Substitutions in a minibinder against a Halobacteriovorax tetratrico peptide repeat group 5 domain-containing protein

Target sequence: MKSILNKAIELRKSGDYESSLDLLKEELKVSSHDPELNYHAAWACDCLGNESEAAPYYEAAIKNGLIGNDLRDALLGLGSTYRCLGEYDKSLEKLDQALESFPDDKELVVFRTLTLFNLGRHEESYSDLLNLLVDTTDDDGIKGYGEVLKNYSKCLNKVWS

Starting binder sequence: MSESEAERALYELLKVIVLSILEERERSGRLTAQARQWMEALRSGRYVDLDGLLRYLWRRRRD

Backbone model:
Amino acid sequence: MKSILNKAIELRKSGDYESSLDLLKEELKVSSHDPELNYHAAWACDCLGNESEAAPYYEAAIKNGLIGNDLRDALLGLGSTYRCLGEYDKSLEKLDQALESFPDDKELVVFRTLTLFNLGRHEESYSDLLNLLVDTTDDDGIKGYGEVLKNYSKCLNKVWS
Amino acid sequence: MSESEAERALYELLKVIVLSILEERERSGRLTAQARQWMEALRSGRYVDLDGLLRYLWRRRRD
Repeated sequence: MKSILNKAIELRKSGDYESSLDLLKEELKVSSHDPELNYHAAWACDCLGNESEAAPYYEAAIKNGLIGNDLRDALLGLGSTYRCLGEYDKSLEKLDQALESFPDDKELVVFRTLTLFNLGRHEESYSDLLNLLVDTTDDDGIKGYGEVLKNYSKCLNKVWS
Repeated sequence: MSESEAERALYELLKVIVLSILEERERSGRLTAQARQWMEALRSGRYVDLDGLLRYLWRRRRD
């Protein structure tokens, strides 16, 4: 299993996503709940652009106990995969789940704002990105107005209405 | 706000955030040659498909 997983990873890194996935599928016949095998199968599906197949592999990986950075990546991957499938509510659920464990992760916030935009929640999406800008900027001027800008982001509807 | 205006506003703010992420990856030695080309395009004011760029970065963040 470990050497099979490593070979599948090497195939993916070399761009042979189909062979990588085929190898993982064979191993999953005997180790169907292995979280790492499912996670890497999902990753190979994503690289192939096969989001409908990727989603159940991500779900299985998470259900079967991925932890740490692999869990963060699987939740982000599943969130992105659901968004590509038009399952925006499911996408948001997974990205929110990831942010519970990794609240300072800038990539998760960015991907979440894309899903919020797809859901038609434009003000919330823009407000979250504005807050992210304030929290990550190196510009001393923006830093000095940080609290004001964050308060402004809460009032966006009020300004337009 | 029209959908076109909302999309444009989101793009401009997202561009600033994405540039920050790319610059962090550059400082940590994790910026690929392809991602560097996109970073330079953004810095020069050229249009970049930010959705596609984010998915590319996701797929390669550990490779």

All structures and outcomes described here are computational predictions about the binding interface, not measurements.

Variant 1. The complex between the target and the S20N variant is predicted to be about as tight as the starting complex, which serves as the baseline. Binder S20, in helix 1, has no stable contact with the target. The longer asparagine only grazes target L133, T136 and T137, apparently too lightly to matter. The substitution is not kept.

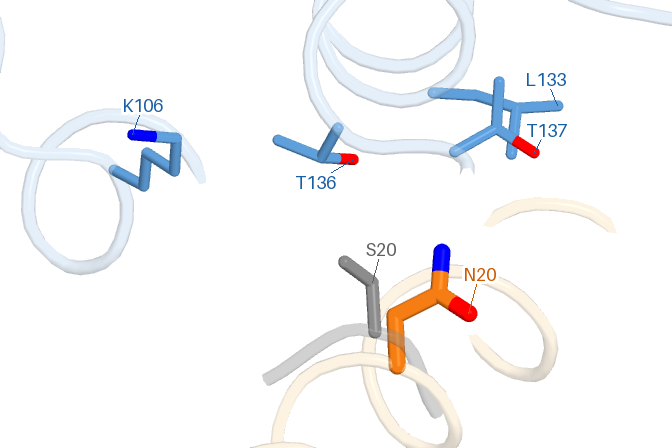
S20N beside target K106, L133, T136 and T137, with the old side chain in gray, the new one in orange and target residues in blue. In every panel, a dashed line is a polar contact in that particular model; some don't hold up in repeat predictions, and the text doesn't count them.

Variant 2. Once E7L+L14D is made, the binder is expected to grip the target more loosely than the baseline does. In helix 1, binder E7 rests on target F117 and binder L14 on target L129, but the variant cannot be placed reliably on the target. Putting a charged aspartate against a hydrophobic surface is the likelier cause, though the two changes are not separated.

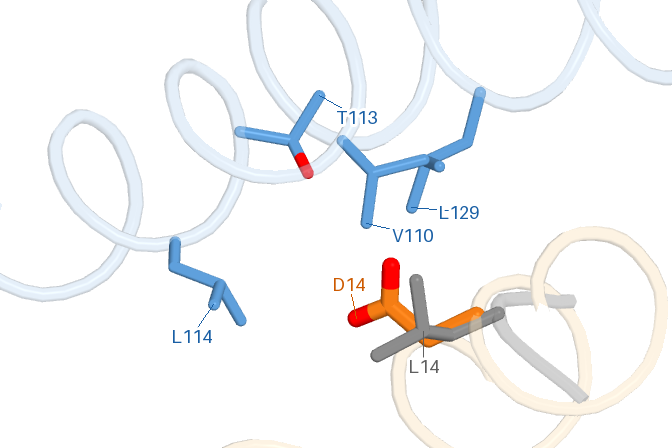
L14D with target V110, T113, L114 and L129.

Variant 3. R25I+L57P+R59K is likely a setback. Binder R25 (helix 1) and L57 (helix 3) make no lasting target contact, while binder R59 (helix 3) hydrogen bonds to the backbone of target D46. No dependable complex emerges. Proline lacks the amide hydrogen that a helix needs, so P57 may distort helix 3 and displace its contacting residues.

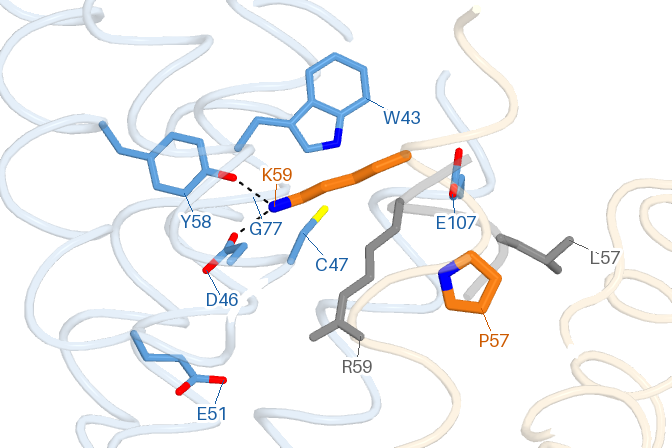
R59K and L57P with target W43, D46, C47, E51, Y58, G77 and E107.

Variant 4. The L14K+L54P variant is predicted to bind less tightly than the baseline, and its position on the target is uncertain. It removes a hydrophobic contact from each of two helices: binder L14 against target L129, and binder L54, in helix 3, against target V110 and F111. Either a charge on a nonpolar surface or a proline within a helix could account for the loss.

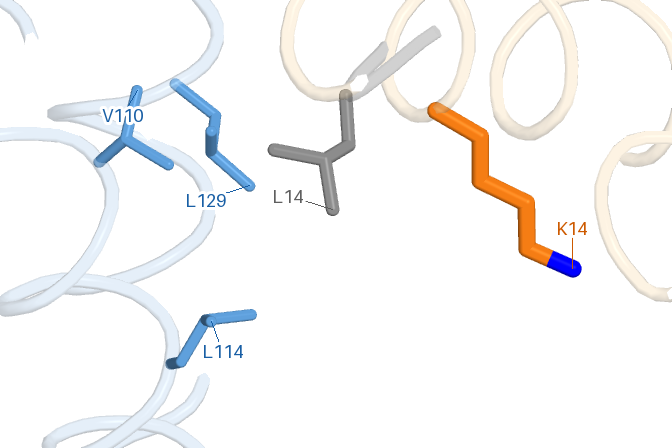
L14K with target V110, L114 and L129.

Variant 5. With L14W+R59Y, the modelled grip is about the same as the baseline's. Binder W14 keeps target L129, adds L114 and F117, and hydrogen bonds to T113. Binder Y59 trades the bond to target D46 for packing on D46 and C47 and a backbone hydrogen bond to W43. A large ring evidently fits at position 14 in this setting, but the extra contacts bring no net gain, and the baseline stands.

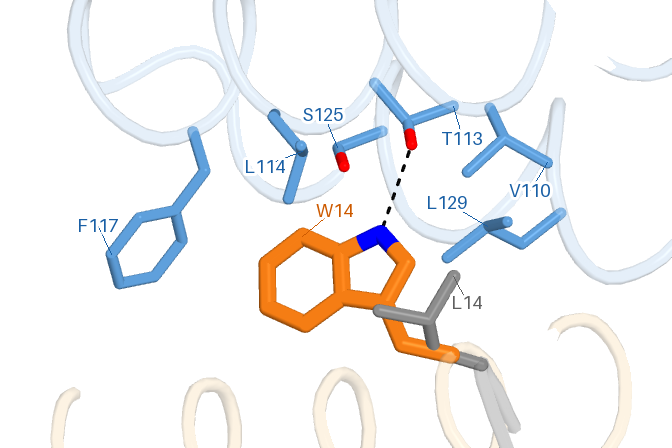
L14W with target V110, T113, L114, F117, S125 and L129.

Variant 6. A9L+D63P is likely a wash. Binder L9, in helix 1, keeps the alanine's contact with target Y126 and also reaches W160. At the binder's C-terminus, P63 gives up the salt bridge to target R12 for a backbone hydrogen bond to K13. The changes may offset each other or may both be minor. Neither is kept.

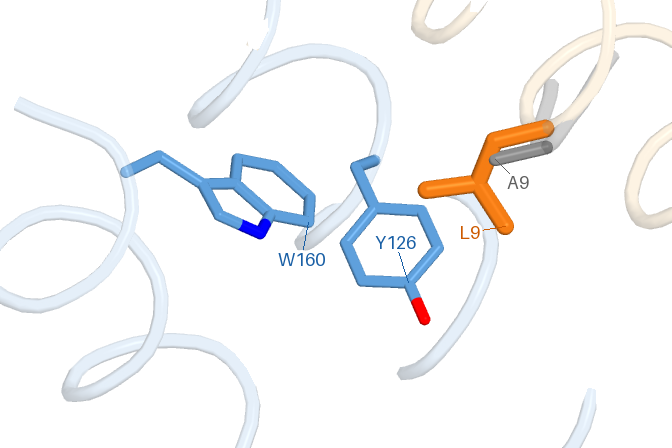
A9L with target Y126 and W160.

Variant 7. The complex with the L10F variant is predicted to be far tighter than the baseline. Binder L10, in helix 1, lies against target F117 and L129. Phenylalanine keeps both and adds target T113, L114 and S125, although binder I17 loses touch with target L132. The broad, flat ring probably fills a mostly hydrophobic pocket that leucine leaves partly empty. As the only substitution, L10F earns the credit, and this variant becomes the baseline.

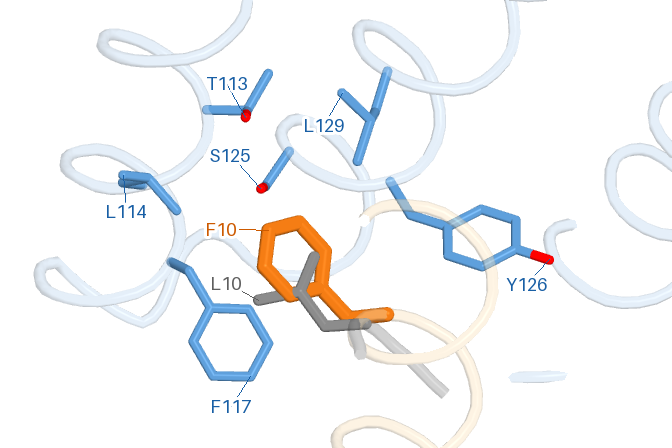
L10F with target T113, L114, F117, S125, Y126 and L129.

Variant 8. Once S20N+R25L is made, the binder is expected to hold the target more tightly than the baseline does. Binder N20 merely brushes target L133, and position 25 makes no steady contact before or after, so local contacts do not explain the gain. In helix 3, binder W58 gains a hydrogen bond to target D73 and packing on E107, while binder R62 loses its salt bridge to D73. S20N alone was neutral, which hints at R25L, but that comparison lacked F10. Both are carried forward.

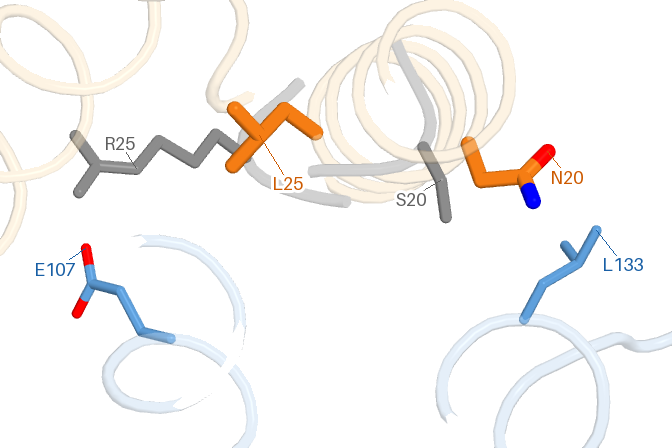
S20N and R25L with target E107 and L133.

Variant 9. A6P+V16G+I17V, all in helix 1, is likely an improvement. Binder P6 keeps the alanine's contact with target H122, adds F117 and makes a backbone hydrogen bond to Y126. It sits near the start of the helix, where proline is more easily tolerated. Binder G16 almost gives up target L133, and V17 shifts from target L129 and L133 to L132 and L133. Binder N20 now hydrogen bonds to target T136, and binder R27 forms a salt bridge with target D138. The smaller side chains may let the helix settle closer, but no substitution is isolated. All three join the baseline.

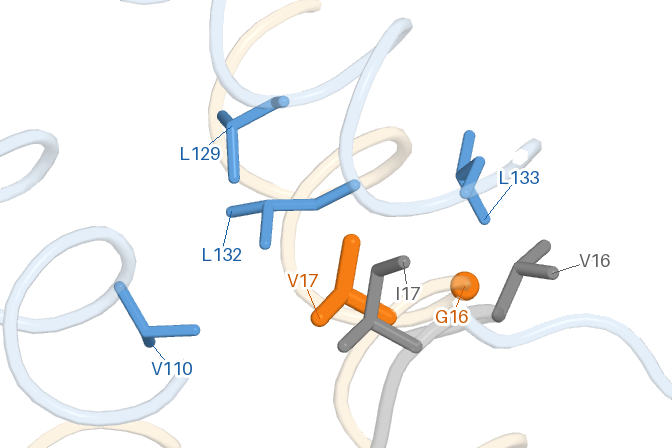
I17V and V16G with target V110, L129, L132 and L133.

Variant 10. The E7I+R55T variant is predicted to bind as tightly as the baseline. Binder I7 lies on target F117 just as the glutamate does. Binder R55, in helix 3, packs on target F111 but sits near the like charge of target R83. Threonine removes that repulsion along with most of the packing, and the two effects may cancel. The baseline is unchanged.

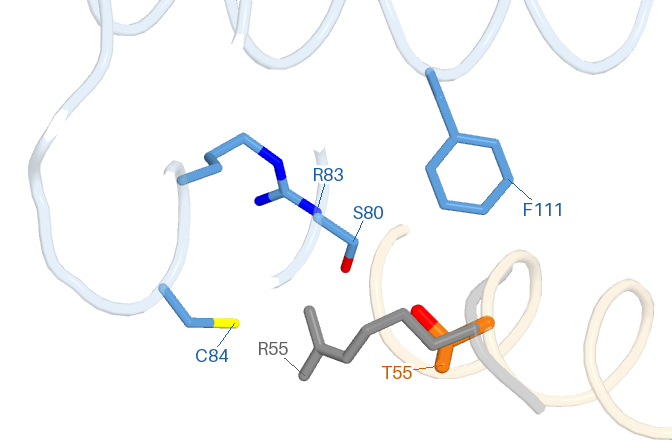
R55T with target S80, R83, C84 and F111.

Variant 11. With L13Y+R55F, the predicted grip is far looser than the baseline's, and no reliable binding geometry is found. Binder L13, in helix 1, nestles among target Y126, L129 and L130, where a larger ring with a polar tip may not fit. Binder F55 could also crowd the area around target F111, so the blame cannot be assigned.

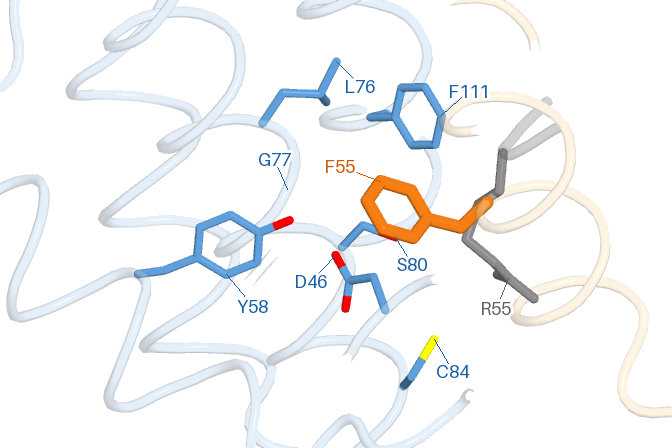
R55F with target D46, Y58, L76, G77, S80, C84 and F111.

Variant 12. A9I+R60S is likely an improvement. Binder I9 packs on target Y126, as the alanine does, and position 60 in helix 3 has no stable target contact in either form. Isoleucine may cover more of the tyrosine ring, but the contacts do not show the source of the gain, and the earlier variant with leucine at position 9 was neutral. Both substitutions enter the baseline.

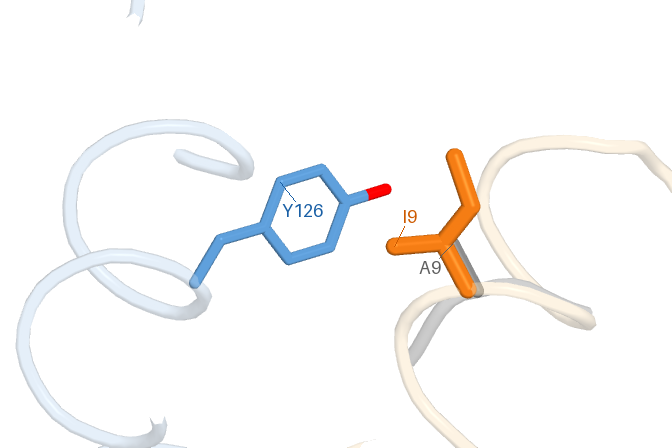
A9I with target Y126.

Variant 13. The complex with the R59E+D63Q variant is computed to be about as tight as the baseline. Binder E59 hydrogen bonds to target W43 in place of the arginine's bond to the D46 backbone. Binder Q63 loses the salt bridge to target R12 and the packing on W43, and only skims R12, K13 and W43. This end of the binder seems tolerant even of a charge reversal. Neither change is adopted.

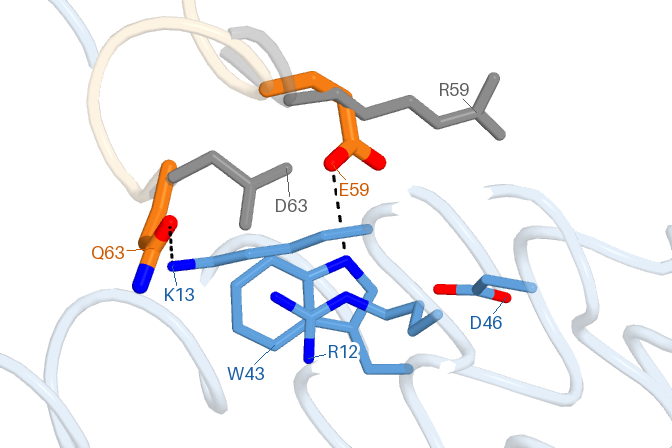
D63Q and R59E with target R12, K13, W43 and D46.

Variant 14. Once F10W+L54M is made, the binder is expected to grip more loosely than the baseline. Binder W10 keeps target L114, F117 and L129, swaps T113 for Y126 and hydrogen bonds to S125. Meanwhile binder P6 loses its packing on target F117 and H122, and binder I9 loses Y126, suggesting that the larger ring pries the start of helix 1 away. Binder M54 retains target V110 and F111, though its flexibility may also carry a cost.

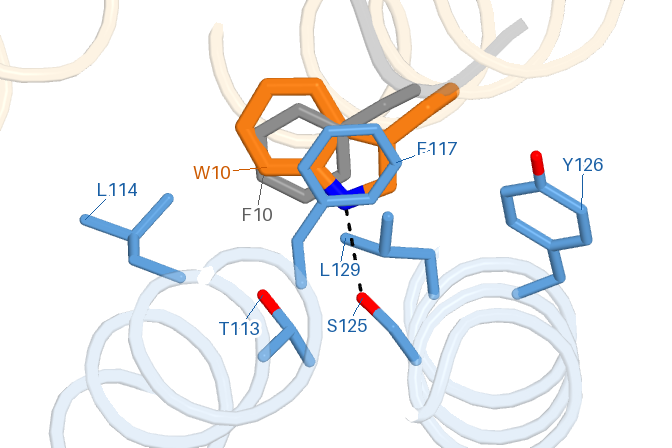
F10W with target T113, L114, F117, S125, Y126 and L129.

Variant 15. E3M+D63Q is likely a wash. Position 3, in the binder's N-terminal loop, makes no steady contact as glutamate or methionine. Binder Q63 again exchanges the salt bridge to target R12 for glancing contacts. A salt bridge at a mobile, exposed chain end is probably worth little. The baseline stays.

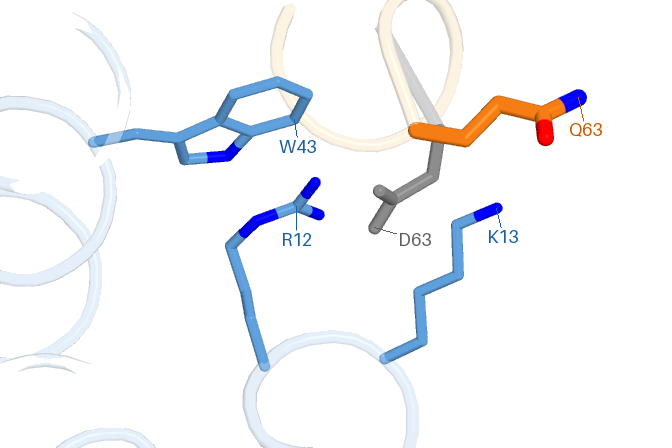
D63Q with target R12, K13 and W43.

Variant 16. The E7M+L14Y variant is predicted to bind far less tightly than the baseline. Binder M7 preserves the contact with target F117. Binder L14 touches target L114 and L129, but Y14 keeps only L114, and binder F10 loses target T113. Tryptophan was tolerated at position 14 when position 10 was leucine, so a ring here may now compete with F10 for space. A contribution from E7M cannot be excluded.

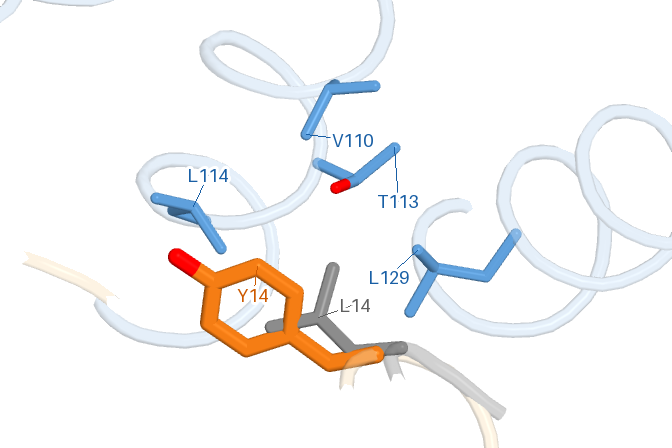
L14Y with target V110, T113, L114 and L129.

Variant 17. With M1S+D63Q, the modelled grip matches the baseline's. The binder's first residue has no lasting target contact before or after, and binder Q63 once more sits only lightly against target R12, K13 and W43. Both termini appear to contribute little, and neither substitution is kept.

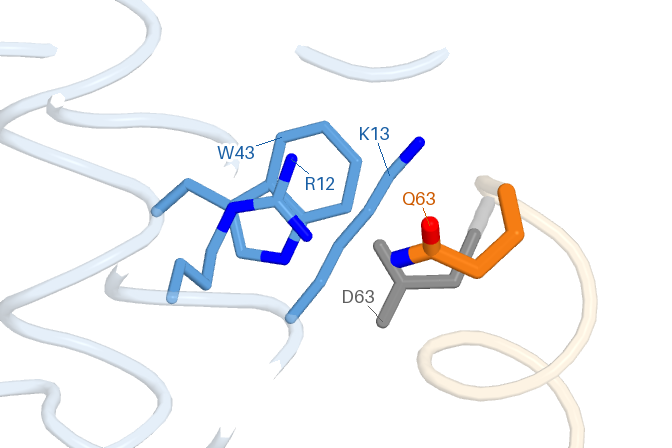
D63Q with target R12, K13 and W43.

Variant 18. L14M+L54F is likely a large setback. Binder M14 keeps target L114 and L129 and adds V110, while binder F54 still packs on target V110 and F111. However, binder W58 loses its hydrogen bond to target D73 and its packing on E107. The bulkier F54, one turn away, may push helix 3 out of position, or the two new side chains may crowd each other at target V110.

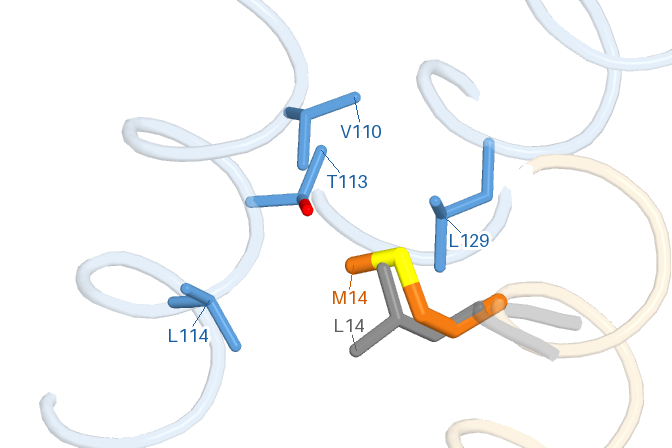
L14M with target V110, T113, L114 and L129.

The best design is variant 12, which carries A6P+A9I+L10F+V16G+I17V+S20N+R25L+R60S. It is predicted to bind far more tightly than the starting design, with a confidently modelled interface.

Final binder sequence: MSESEPERIFYELLKGVVLNILEELERSGRLTAQARQWMEALRSGRYVDLDGLLRYLWRSRRD

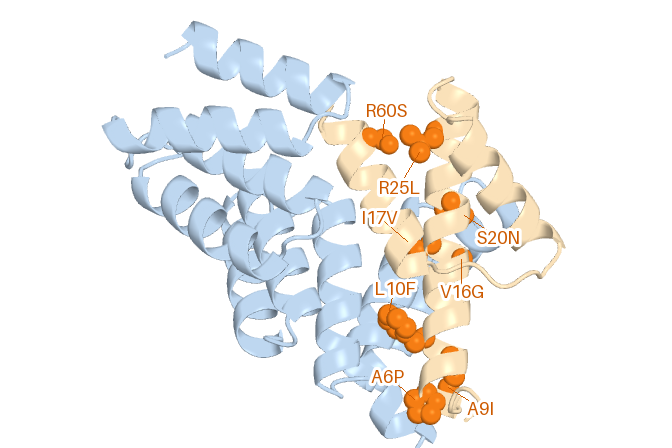
The whole final complex, with the target in pale blue, the binder in pale orange and the side chains that differ from the start as orange spheres.

The predictions favor a binder whose helix 1 lays closely fitted hydrophobic side chains along the target. The clearest preference is for phenylalanine at binder position 10, against target T113, L114, F117 and L129. Around it, they favor leucines at binder 13 and 14 covering target L129 and its neighbors, with P6 and I9 near target Y126 and V17 on target L132 and L133. Farther along, the contacts turn polar, with binder N20 bonding to target T136 and binder R27 pairing with target D138. Apart from F10, these preferences rest on combined substitutions.

In helix 3, the predictions favor leucine at binder 54 on target V110 and F111, since every variant that replaces it fares worse. Binder W58 lies across target L76, G77, E107 and F111 and bonds to D73, and binder D51, R61 and R62 form salt bridges with target R83, E107 and D46, respectively. None of these binder residues is varied, so their importance is inferred from contacts alone. Binder positions 1, 3, 59 and 63 appear permissive, and position 7 accepts isoleucine.

The changes to avoid, each seen only in combination, are a charge at binder 14, proline within helix 3, and extra bulk at binder 10, 13, 14 or 54 once F10 is in place. On this target, the predictions reward a snug hydrophobic fit, and a larger side chain or an added contact does not guarantee one.